# A nanobody against a bacterial antitoxin

Target sequence: MAKTITAMHARKNFGQLLNEVSLLHESFIIQRANKPMAALVPIDSNNSVAHPDPSVVKAFQNLVKRIKGPRSKKLEKAIQEMSELLHLKRE

Starting nanobody sequence: QVQLVESGGGLVQAGGSLRLSCAASGFTVGNNPMYWYRQAPGKEREWVAAISSRKGITRYADSVKGRFTISRDNAKNTVYLQMNSLKPEDTAVYYCNVWVLDPEGYSNQYWGQGTQVTVSA

The starting binder met a helical face of the antitoxin. CDR1, CDR2 and framework Trp47 gathered around the target's Leu23 and Leu24, while CDR3 reached its Lys12, Asn13, Gly15 and Gln16. All structures and outcomes here were computed, not measured.

Numbering is sequential along each chain, not by an antibody scheme. Residues mentioned with numbers below 30 are the target's, and the rest are the binder's unless stated. Each round edited the best design so far, called the reference.

## The CDR loops and the helical face

The short version for round 1, P33S+W99L+E104Y+Y106N: likely no change in binding. The pose shifted, with Leu99 lying against the target's Asn13, Gln16 and Leu17, and Asn106 hydrogen-bonding to His9. However, Ser33 only grazed Glu20 and Leu24, and Tyr104 lost the backbone bond to Lys12. Gains and losses may have cancelled, and the reference stayed.

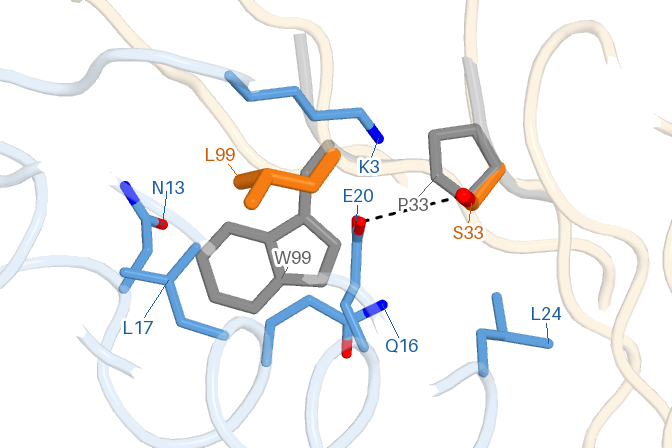
W99L and P33S near the target's Gln16, Leu17, Glu20 and Leu24, with the old binder laid onto the new pose (old side chains gray, new orange, target residues blue). Here and below, any dashes link polar atoms that lie close in one sampled model; the text counts only contacts that most of the models share.

In round 2's S53N+K55E variant, the predicted interaction was preserved. Neither CDR2 position held a steady contact before or after, which probably explains why even a charge reversal was tolerated.

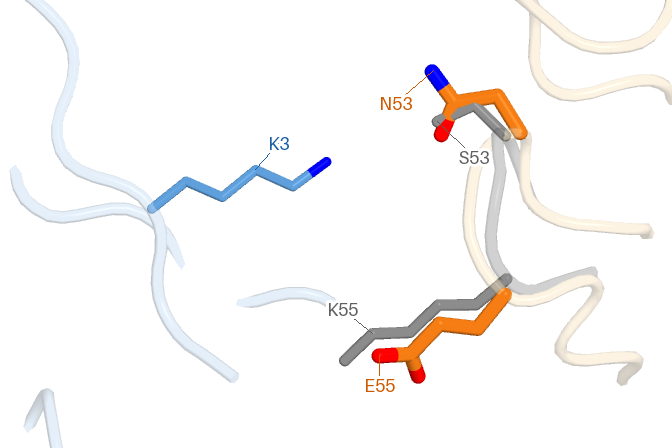
S53N and K55E, with the target's Lys3.

Adding K55R+L101I in round 3 made no difference to predicted binding. Arg55 merely brushed the target's Met1, and Ile101 in CDR3 remained peripheral, as leucine had been.

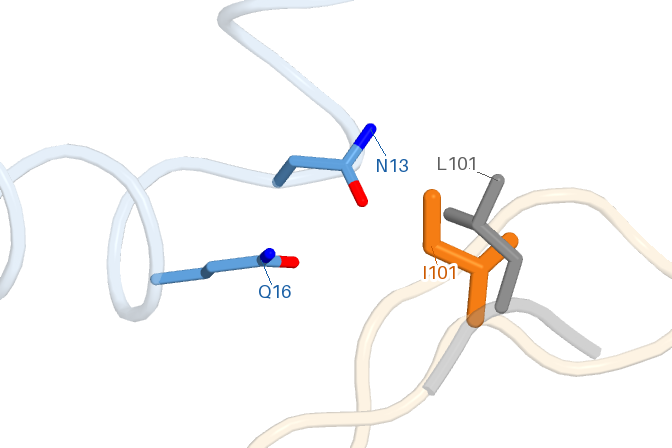
L101I near the target's Asn13 and Gln16.

In round 4, the binder bearing L101I+E104S was predicted to perform like the reference. Ile101 again skimmed Asn13 and Gln16, and Ser104 kept the backbone hydrogen bond to Lys12.

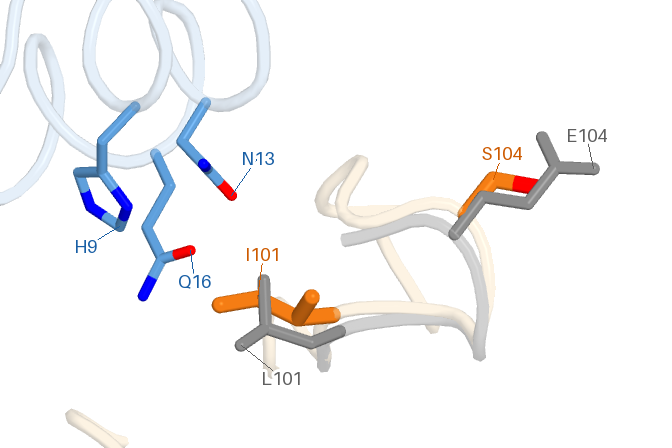
E104S and L101I, with the target's His9, Asn13 and Gln16.

Round 5 altered the binder by E104S alone, and its modelled grip stayed as it was. The bond to Lys12 survived, and Ser107 added another, backbone to backbone. Glutamate's charge was apparently dispensable.

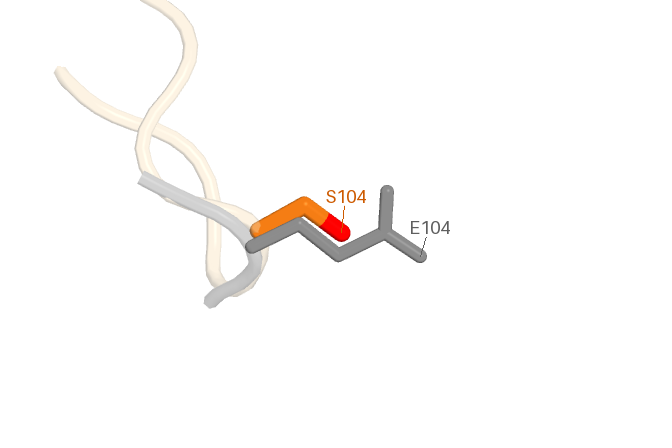
E104S, with no target residue close enough to be drawn.

For W99L+P103S in round 6, the model expected binding to fall. Trp99 had rested on the target's Gly15 and Gln16, while Pro103 had no steady contact. Losing a broad ring or loosening CDR3 could have mattered, but the variant could not be placed reliably.

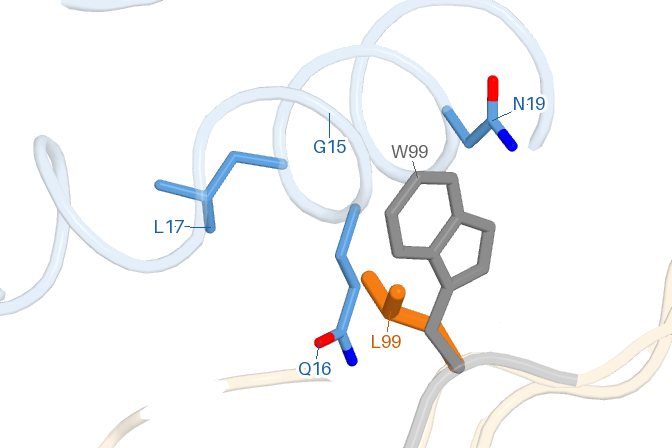
W99L laid onto the earlier pose, near the target's Gly15, Gln16, Leu17 and Asn19.

## CDR1, CDR3 and their target partners

The short version for round 7, Y35W: likely unchanged binding. The larger CDR1 ring added Glu20 to tyrosine's contacts with Asn19, Leu23 and Leu24, but Pro33 came off Leu24, perhaps offsetting the gain.

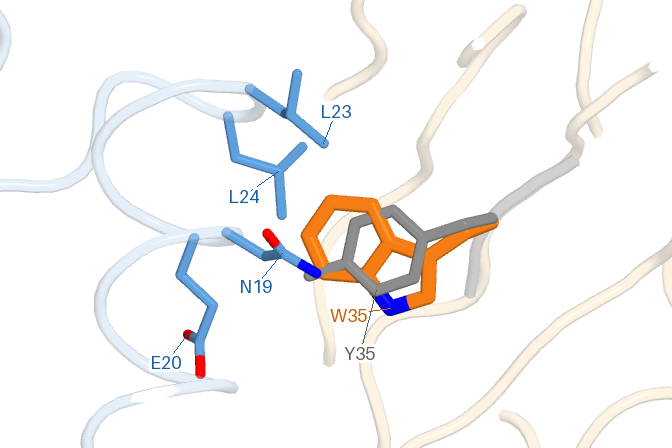
Y35W beside the target's Asn19, Glu20, Leu23 and Leu24.

In round 8's P33I+S52T+L101W+G105F variant, the predicted interaction was weakened. All four edits added bulk, two of them beside the target's Leu24. Crowding was plausible, although no trustworthy pose emerged to show it. The starting design remained the reference.

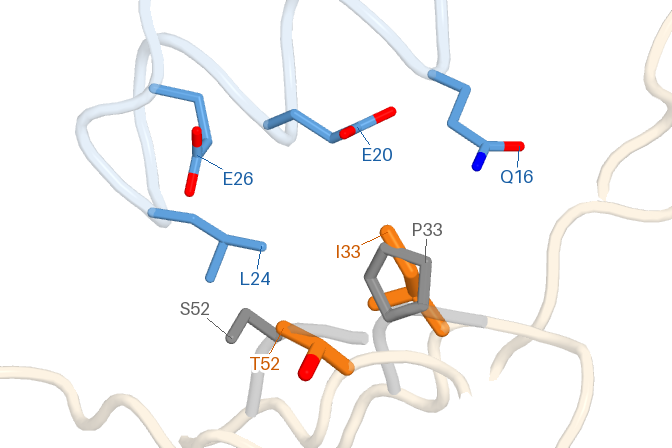
P33I and S52T, with the target's Gln16, Glu20, Leu24 and Glu26.

Adding P33A+W99L+L101I+E104S in round 9 made predicted binding tighter, and this became the reference. The pose shifted. Ala33 kept Glu20 but left Leu24, and Leu99 lay on Asn13 and Gln16. Ile101, replacing a peripheral leucine, settled on the target's strand residues Lys3, Ile5 and Phe28, a largely nonpolar surface suited to it. Ser104's backbone now bonded to the target's Gln31, and Asn31 and Asn32 of CDR1 bonded to Lys3, while Tyr35 and Trp47 left Leu23.

L101I+E104S had been neutral by itself, so smaller residues at 33 and 99 may have let CDR3 reach the strands. No single edit could claim the credit.

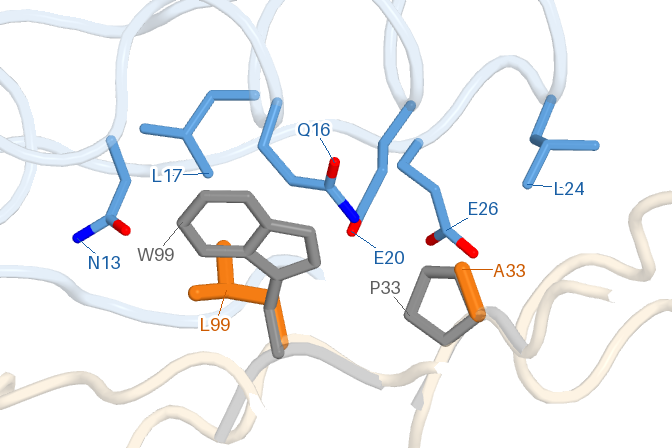
W99L and P33A near the target's Asn13, Gln16, Glu20 and Leu24, with the old binder laid onto the new pose.

## CDR2, CDR3 and the edges of the site

In round 10, the binder bearing N31D+S53Y+R54Y+N108S was predicted to underperform the reference. Asp31 kept its backbone bond to Lys3, and position 108 stayed out of contact. Tyr53 gained contacts with Met1 and Lys3, and Tyr54 with the target's Asp53. These may not have repaid the loss of Ser53's side-chain hydrogen bond to Glu26.

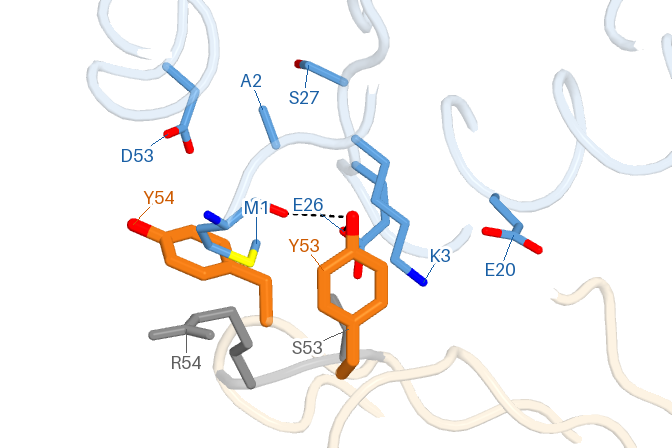
S53Y and R54Y, with the target's Met1, Lys3, Glu26 and Asp53.

Round 11 altered the binder by R59N+G105Y, loosening its modelled grip. Asn59 still bonded to Leu23's backbone but no longer reached Leu24. Tyr105 lost glycine's backbone pairing with the target's Thr6, and neighbouring Ser104 and Tyr106 lost their strand contacts. Either edit could have contributed.

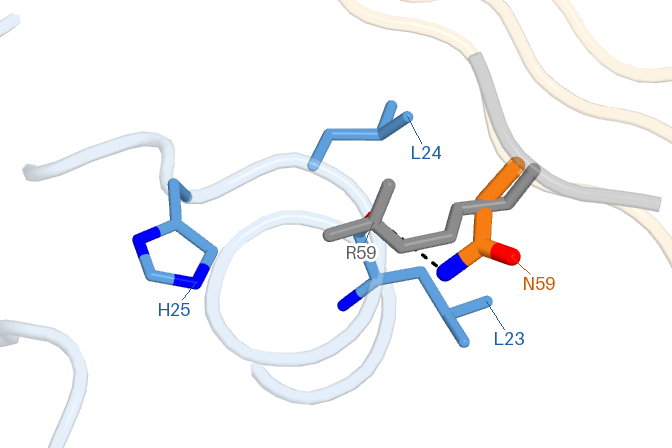
R59N beside the target's Leu23, Leu24 and His25.

For S53N+L99M in round 12, the model expected binding to drop. Met99 added a contact with Leu17, but Asn53 lost both hydrogen bonds to Glu26, and Ser107 left His9. S53N had been tolerated in round 2, when serine had no such bonds to lose.

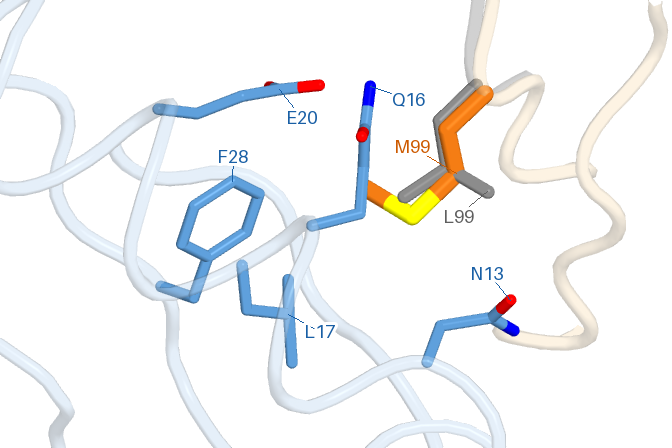
L99M among the target's Asn13, Gln16, Leu17, Glu20 and Phe28.

The short version for round 13, A33P+L99W+I101N+Q109E: likely worse binding. The pose shifted, and the restored Pro33 and Trp99 resumed their original contacts. Polar Asn101 left the Ile5 and Phe28 patch to bond with Asn13, CDR1 released Lys3, and Glu109 had no steady partner. Giving up the strands was the probable cost.

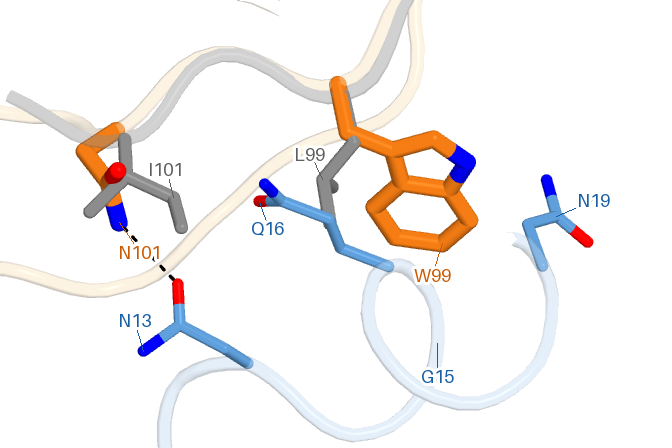
L99W and I101N near the target's Asn13, Gly15 and Gln16, with the old binder laid onto the new pose.

In round 14's I51S+S53L+I57F+L99K variant, the predicted interaction was greatly weakened. Ile51 and Ile57 had only skirted Leu24, but Leu53 removed the hydroxyl that bonded to Glu26, and Lys99 put a charge where leucine had packed against the helix. Without a dependable pose, these remained suspects only.

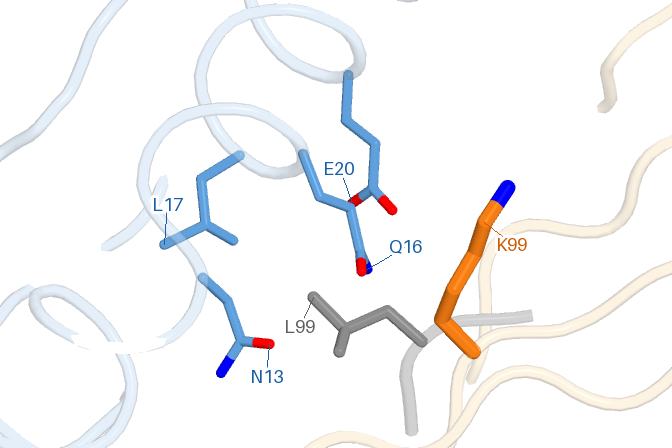
L99K, with the target's Asn13, Gln16, Leu17 and Glu20.

Adding G105N in round 15 made predicted binding weaker. A backbone bond to His9 replaced the pairing with Thr6, and Ile101, Ser104 and Tyr106 each lost a strand contact. Since tyrosine had brought similar losses, glycine's small size or backbone freedom probably let the loop lie against the strand.

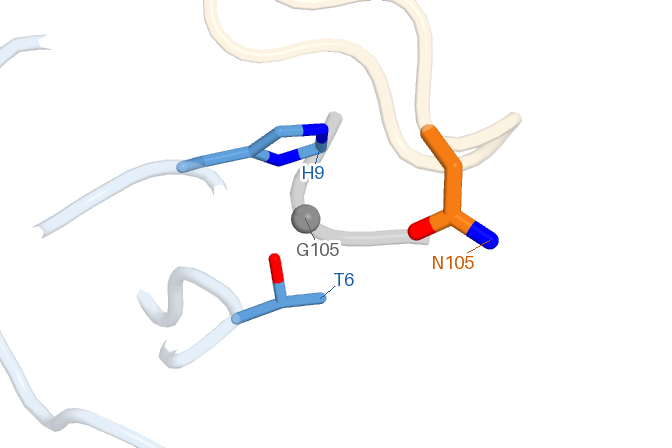
G105N near the target's Thr6 and His9, with the old binder laid onto the new pose.

In round 16, the binder bearing S52P+D102E was predicted to do worse than the reference. Pro52 still touched Leu24 and Glu102 still grazed Thr4, so the edited sites explained little. Elsewhere, bonds from Asn32 to Lys3 and Ser107 to His9 disappeared, although others formed. Round 9's design stayed the reference.

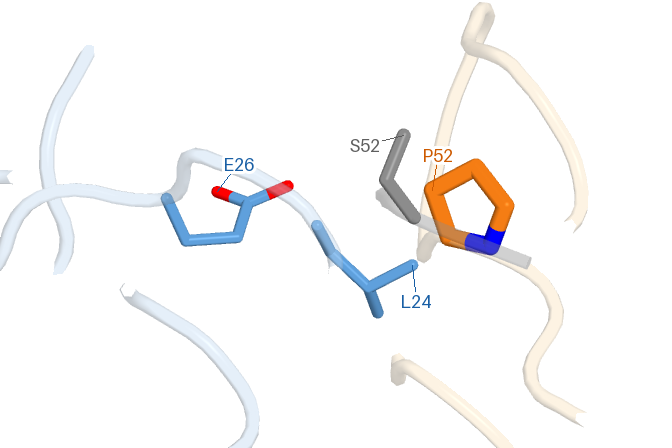
S52P, with the target's Leu24 and Glu26.

## Side chains facing the helix and strands

Round 17 altered the binder by Y35W, tightening its modelled grip, and the edit was kept. In this pose tyrosine had touched only the target's Glu20. Tryptophan spanned Asn19, Glu20, Leu23 and Leu24 and hydrogen-bonded to Glu20, as its ring NH allows. The edit had been neutral in round 7, probably because tyrosine already covered most of that surface there.

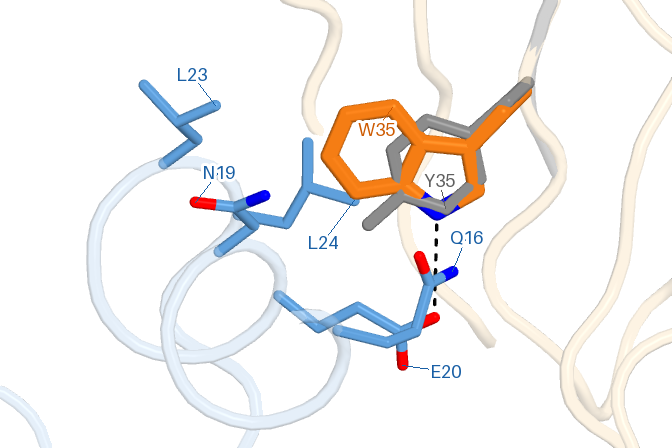
Y35W beside the target's Gln16, Asn19, Glu20, Leu23 and Leu24.

For I101L in round 18, the model expected binding to fall. Leucine touched the same Lys3, Ile5 and Phe28, and only Gln109's contact with Gln16 was lost. The contacts explained little, although isoleucine's branching may have fitted better in this pose.

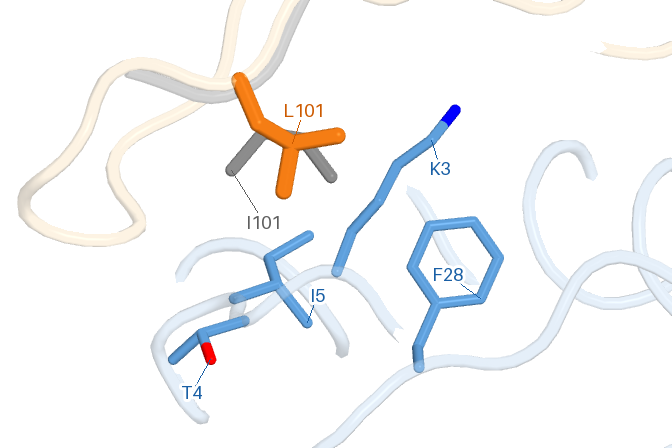
I101L against the target's Lys3, Thr4, Ile5 and Phe28.

The short version for round 19, A50P+Q109N: likely better binding, and both edits were kept. Pro50 stayed on the target's Leu24, which gained Ile57 as a partner but lost Trp35 and Arg59. The shorter Asn109 hydrogen-bonded to Gln16, where glutamine had only rested. The two edits' contributions could not be separated.

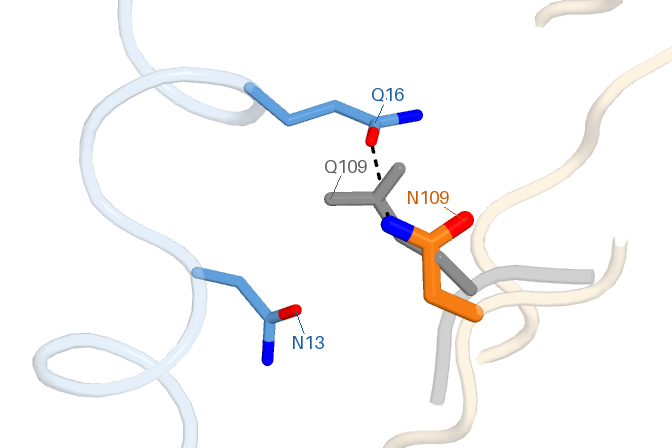
Q109N, with the target's Asn13 and Gln16.

## The whole interface

Round 19's design was the best overall, with a confidently modelled interface and far better predicted binding than the start. It carried P33A+Y35W+A50P+W99L+L101I+E104S+Q109N.

Final sequence: QVQLVESGGGLVQAGGSLRLSCAASGFTVGNNAMWWYRQAPGKEREWVAPISSRKGITRYADSVKGRFTISRDNAKNTVYLQMNSLKPEDTAVYYCNVLVIDPSGYSNNYWGQGTQVTVSA

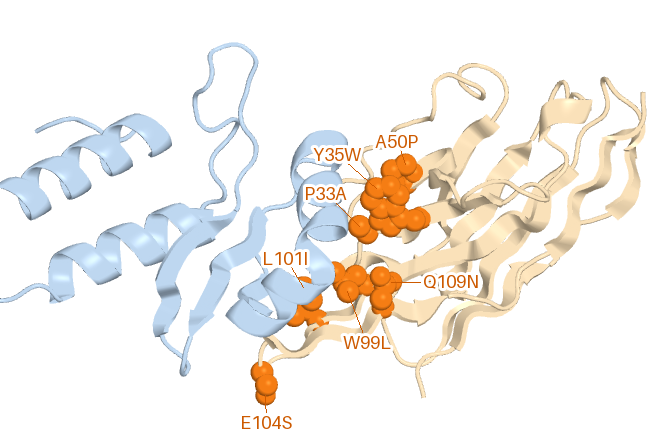
The final complex, with the target pale blue, the binder pale orange and side chains that differ from the start as orange spheres.

The predictions favored a binder that engaged both the target's helical face and its strands. On the helix, they favored tryptophan at 35 across Asn19, Glu20 and Leu23, with Trp47 and Arg59 also on Leu23, and Pro50, Ser52 and Ile57 around Leu24. Small Ala33 and aliphatic Leu99 accompanied that pose, while Asn97, Ser107 and Asn109 supplied hydrogen bonds to His9, Asn13 and Gln16.

On the strands, they favored isoleucine at 101 against Ile5 and Phe28, glycine at 105 pairing with Thr6, and CDR1 asparagines bonding to Lys3. Serine at 53 suited the loop residue Glu26.

The clearest things to avoid in this pose were replacing Gly105 and swapping Ile101 even for leucine. Combined edits also cautioned against larger residues at 53, a charge at 99, and restoring Pro33 and Trp99.